Editing a minibinder against a D-Ala-D-Ala carboxypeptidase family metallohydrolase

A loop tyrosine stood out at the binding site of this target, a D-Ala-D-Ala carboxypeptidase family metallohydrolase, offering a broad ring to pack against and a hydroxyl for hydrogen bonding. The 84-residue binder approached the site with two helices and an aspartate-rich N-terminal tail.

Target sequence: MLNAYSRRKDGNALLSRSFRVREFACRDGSDPLFVDSALVQLLQDIRDHFGAPVVITSGYRTAAHNKAVGGAPYSQHCYGRAADIRVAGVPVEQLAAYAETLLPGTGGIGRYPVKAGRAAGWVHVDVRPVKSRWTG

Starting binder: DDDDDDDDDENVSEEDAKNFFEAHELMLKIMKKLFELSDSGSEEVLDLYKEFKKSMEKLPSSLAERMEGMAKYLETLVKKLLKR

That tyrosine was the target's Y74. Every structure, gain, loss and tie described here was estimated by computation, not measured. Each design edited the best binder so far, called the reference, and was compared with it. Edited positions always belong to the binder.

Design 1. D to G at position 5, V to H at 12 and L to Q at 28 gave a better predicted binder, which became the reference. In helix 1, L28 had only packed against target P32 and T62. Glutamine kept that packing and added hydrogen bonds to target Y60 and the P32 backbone. In the tail, G5 lost its hydrogen bond to target Y112, while H12 stayed on Y74. The new bonds plausibly helped, though no edit was tested alone.

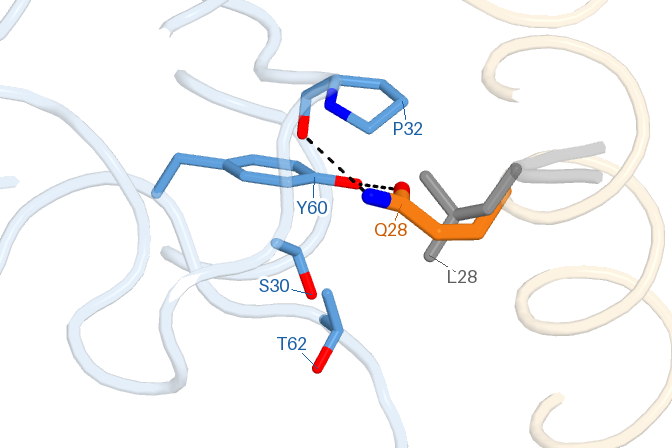
L to Q at position 28 beside target P32, Y60 and T62, with the old side chain gray, the new one orange and target residues blue. Throughout, dashed lines are the polar contacts of just the one model drawn; the description keeps to bonds found in a majority of the models.

Design 2. With F to M at position 35 and R to Y at 66, the modelled interface deteriorated. On helix 1, methionine still lay against target Y5, S6 and P32, but the backbone hydrogen bond to K9 disappeared. On helix 3, tyrosine kept contact with target Y79 and gave up arginine's bond to the Y74 backbone. Either edit could have been responsible.

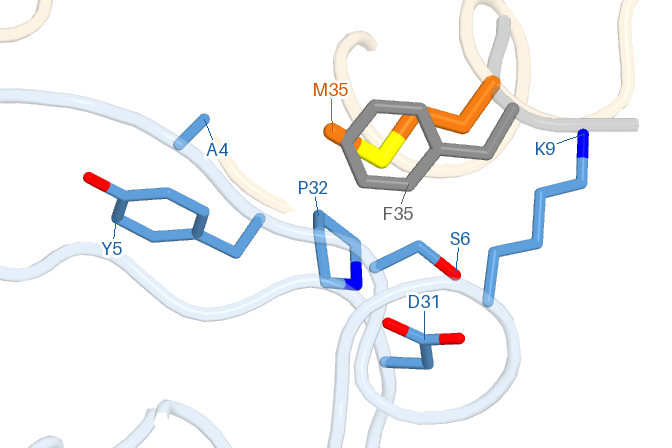
F to M at position 35, near target Y5, S6, K9 and P32.

Design 3. D to I at position 4, A to Y at 17 and Q to H at 28 left predicted affinity about level, so the reference stayed. Histidine preserved the hydrogen bond to target Y60 and bonded to S30 instead of the P32 backbone, suggesting that another polar residue could serve here. The tyrosine, in helix 1, added packing on target P73. Position 4 only grazed the target either way.

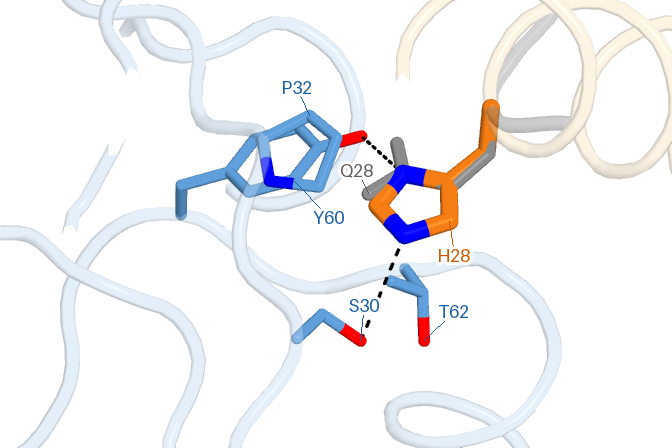
Q to H at position 28, with target S30, P32, Y60 and T62.

Design 4. D to N at position 2, D to K at 4 and R to A at 66 performed much like the reference in silico and were not kept. The binder lost salt bridging from position 2 to target R118 and hydrogen bonding from 66 to the Y74 backbone, although alanine still touched Y79. Neither interaction appeared essential, which made that lost hydrogen bond a doubtful explanation for design 2.

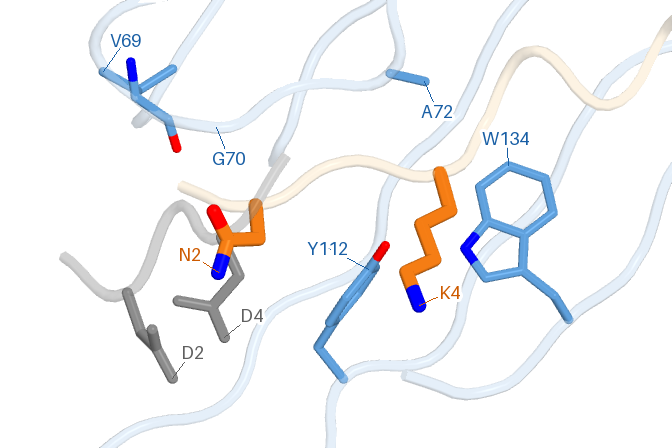
D to K at position 4 and D to N at 2 near target V69, G70 and Y112, with the old binder overlaid on the new pose.

Design 5. D to L at position 3, Q to L at 28 and Y to R at 73 were predicted to destabilize the complex. Leucine at 3 exchanged a salt bridge with target R61 and a hydrogen bond to S58 for packing on V69. Leucine at 28 still packed but could not make glutamine's hydrogen bonds. On helix 3, arginine remained against target F34. The lost polar contacts were a plausible cause.

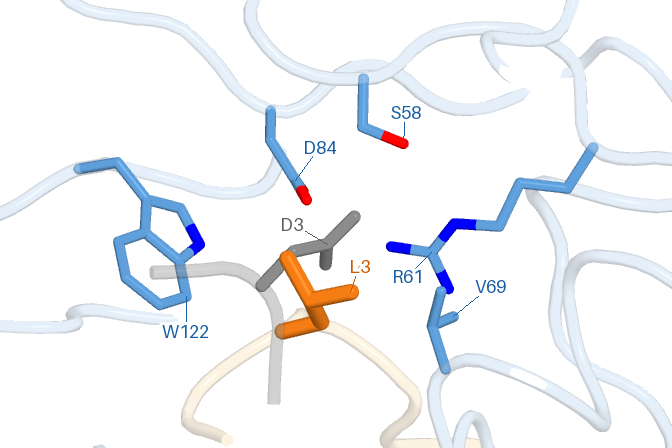
D to L at position 3, among target S58, R61 and V69.

Design 6. M to E at position 70 with Y to F at 73 made a far poorer predicted binder. No reliable pose emerged, so the new contacts were unknown. On helix 3, methionine had rested on target L2, F34 and Y79. Burying a charge among those nonpolar surfaces would be costly, making glutamate a likelier culprit than the missing tyrosine hydroxyl.

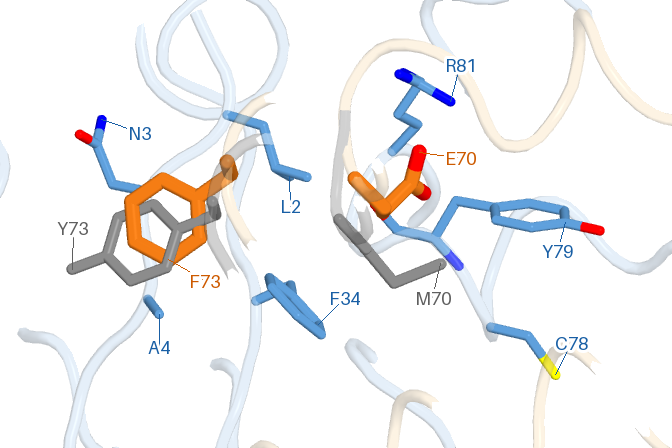
M to E at position 70 and Y to F at 73, near target L2, A4, F34 and Y79.

Design 7. After M to W at position 27 and F to W at 35, predicted affinity decreased sharply. The model could not place this binder with confidence. Both positions lay on helix 1, where M27 had touched target F34 and F35 had covered Y5, S6 and P32. One or both bulky indoles may have crowded the interface.

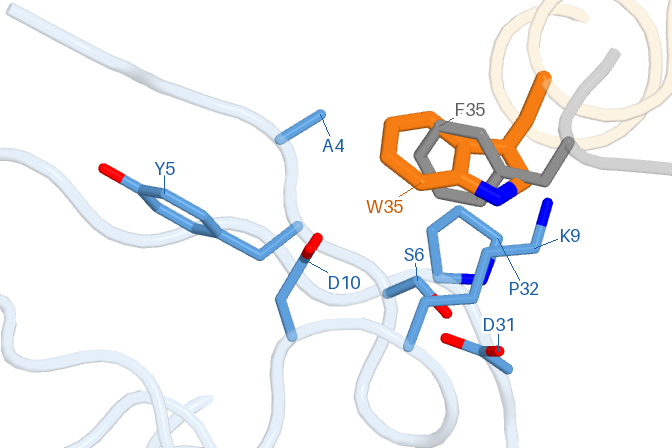
F to W at position 35, beside target Y5, S6 and P32.

Design 8. D to Q at position 3 and F to R at 35 underperformed by a wide margin in silico. Position 3 lost its bonds to target R61 and S58. Arginine at 35 retained target S6 and P32 but lost Y5 and the backbone bond to K9, and the binder's Q28 and K32 came off P32. A flexible, charged side chain was probably a poor substitute for the ring.

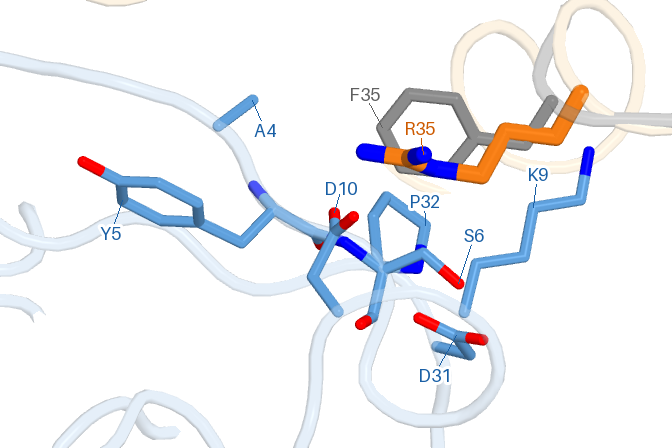
F to R at position 35, with target Y5, S6, K9 and P32.

Design 9. With D to S at position 2 and A to Y at 17, the modelled interface improved, and this became the reference. Tyrosine kept alanine's contact and backbone hydrogen bond with target Y74 and extended the packing to P73. Serine gave up the salt bridge to target R118. The extra ring surface may have helped, but the same tyrosine had brought no net gain in design 3, so its companions seemed to matter.

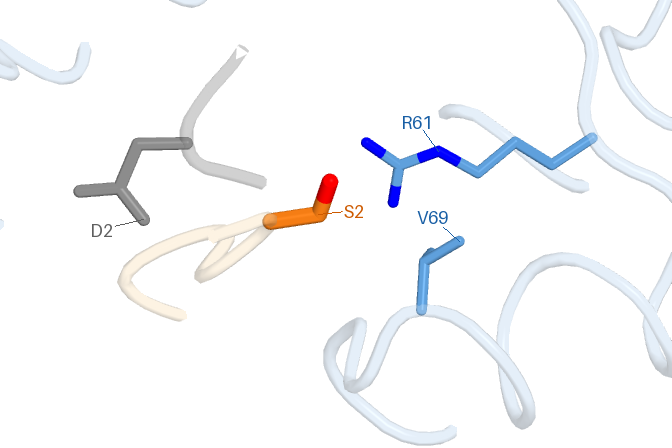
D to S at position 2 near target R61 and V69, with the old binder overlaid on the new pose.

Design 10. F to W at position 35 and Y to L at 73 made little difference to predicted affinity and were set aside. Tryptophan reproduced phenylalanine's packing and the backbone bond to target K9, while leucine still reached F34. An indole could therefore fit at 35, which shifted suspicion for design 7 toward tryptophan at 27, or the pairing.

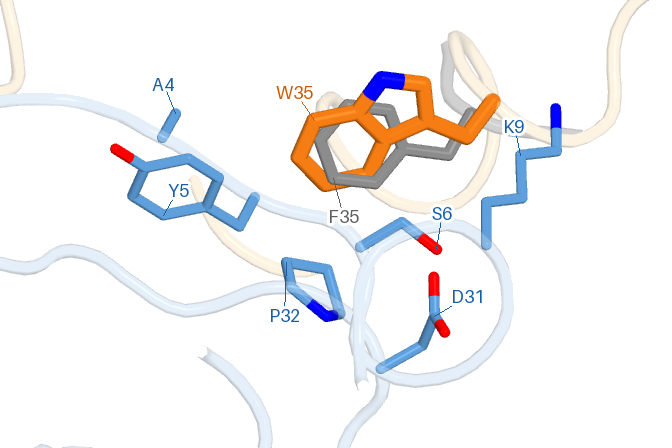
F to W at position 35, against target A4, Y5, S6 and P32.

Design 11. D to F at position 4 and K to W at 32 yielded a comparable predicted binder, leaving the reference in place. In this reference, D4 had formed a salt bridge with target R61 and a hydrogen bond to S75. Phenylalanine lost both and packed on G71 and A72. On helix 1, tryptophan spread from target P32 onto S30 and D31. The added packing may merely have offset the polar losses.

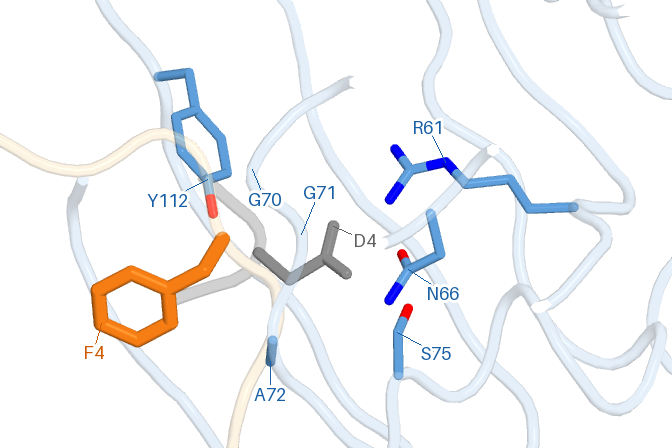
D to F at position 4, near target R61, G71, A72 and S75.

Design 12. F to W at position 20 and M to Q at 70 were predicted to stabilize the complex and were carried forward. On helix 1, tryptophan kept target Y74 and Y79, added A63 and C78, and hydrogen-bonded to Y79. Glutamine preserved methionine's packing and bonded to the target's C78 backbone, a partner that the binder's H24 gave up. Both side chains combined packing with a hydrogen-bond donor, which the glutamate of design 6 lacked, though their contributions could not be separated.

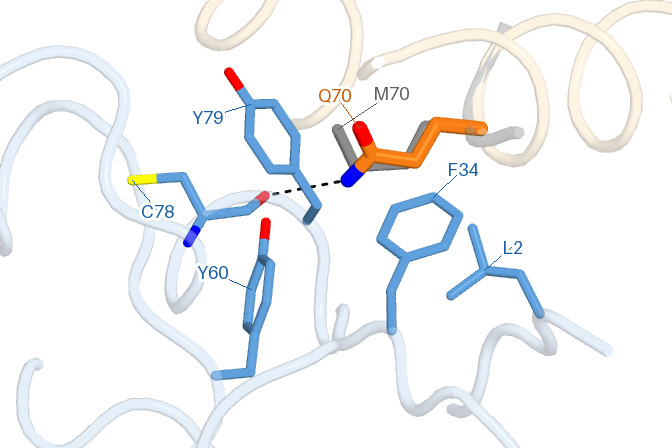
M to Q at position 70, among target L2, F34, C78 and Y79.

Design 13. Predicted affinity decreased with D to Y at position 4, Y to V at 17 and Q to V at 28. Position 4 lost its bonds to target R61 and S75, and position 17 no longer reached P73. Valine at 28 touched only target T62 and, like leucine earlier, offered no side-chain hydrogen bonds. Any of these losses could have contributed.

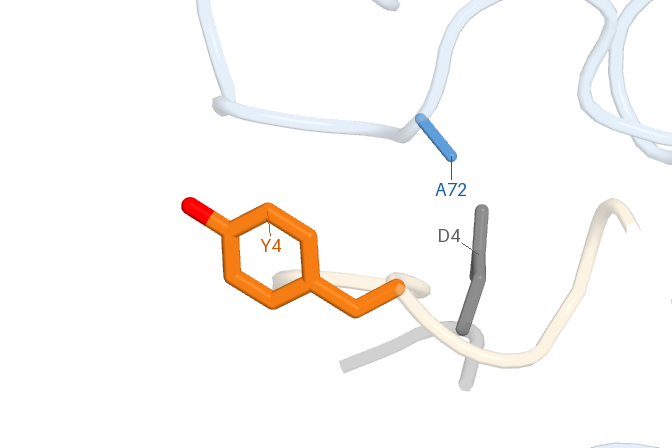
D to Y at position 4 near target A72, with the old binder overlaid on the new pose.

Design 14. D to G at position 7 and D to T at 8 left the modelled interface about as good as before and were not adopted. D7 had only brushed target R128, and D8 had no stable partner. Their replacements skimmed the target loop around P73, so little was apparently at stake in this part of the tail.

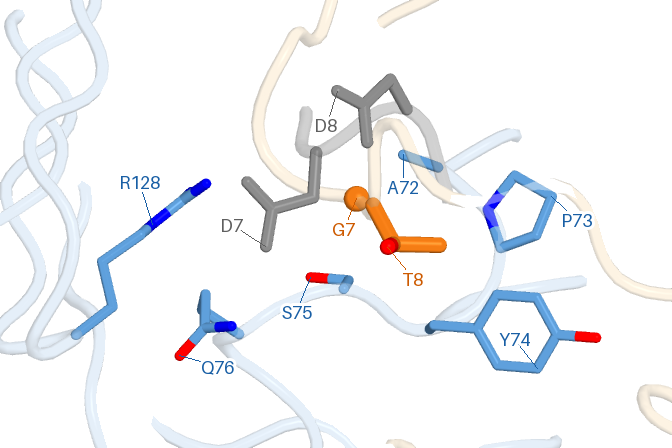
D to G at position 7 and D to T at 8, near target P73, Y74 and R128.

Design 15. D to P at position 6, H to L at 12 and Q to F at 70 produced a poorer predicted binder. Proline lost the salt bridge to target R128, while leucine stayed on Y74. Phenylalanine packed where glutamine had but could not bond to the target's C78 backbone, and the binder's Y73 lost contact with F34. The ring may have been too bulky for this spot.

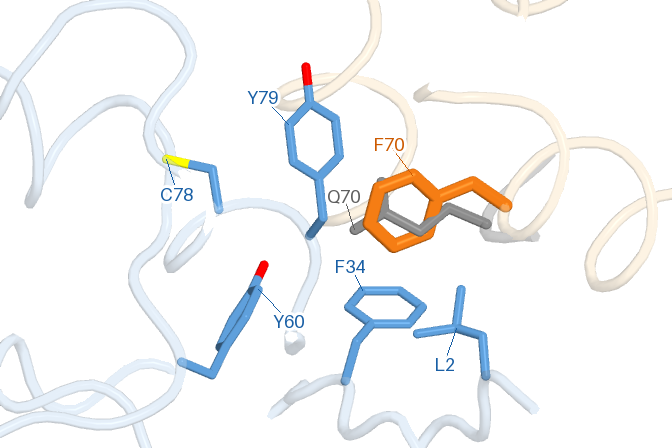
Q to F at position 70, with target L2, F34, C78 and Y79.

Design 16. D to G at position 7 and M to I at 27 roughly matched the reference in silico and did not replace it. Isoleucine packed on target F34 as methionine had, suggesting room for another medium-sized nonpolar residue. Glycine made only glancing contacts, while the binder's D6 traded its salt bridge with target R128 for hydrogen bonds to S75 and Q76.

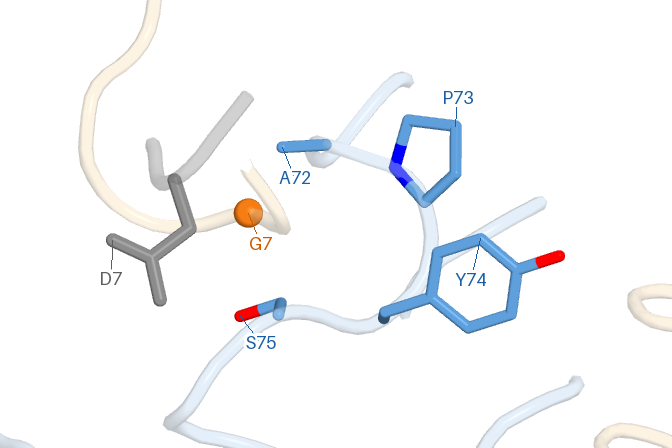
D to G at position 7 near target P73, Y74 and S75, with the old binder overlaid on the new pose.

Design 12 was the best overall, a far better predicted binder than the start, with a confidently modelled interface. It carried S2, G5, H12, Y17, W20, Q28 and Q70.

Final binder: DSDDGDDDDENHSEEDYKNWFEAHELMQKIMKKLFELSDSGSEEVLDLYKEFKKSMEKLPSSLAERMEGQAKYLETLVKKLLKR

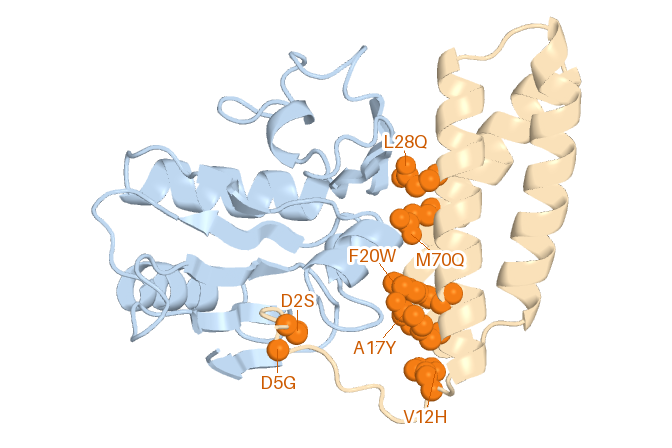
The final complex, with the target pale blue, the binder pale orange and side chains that differ from the start as orange spheres.

The predictions favored an interface carried by helices 1 and 3, although every edit was judged alongside others. Large aromatics suited binder positions 17 and 20, over target P73, Y74 and Y79, and position 35, against Y5, S6 and P32. Medium-sized nonpolar residues suited 27, on target F34. Positions 28 and 70 appeared to want side chains that both packed and hydrogen-bonded: glutamine or histidine toward target Y60, and glutamine toward the C78 backbone. Tail positions 4, 7 and 8 tolerated change, whereas both designs that replaced D3 fared worse. The predictions argued for avoiding leucine or valine at 28, methionine or arginine at 35, glutamate or phenylalanine at 70, and tryptophan at 27.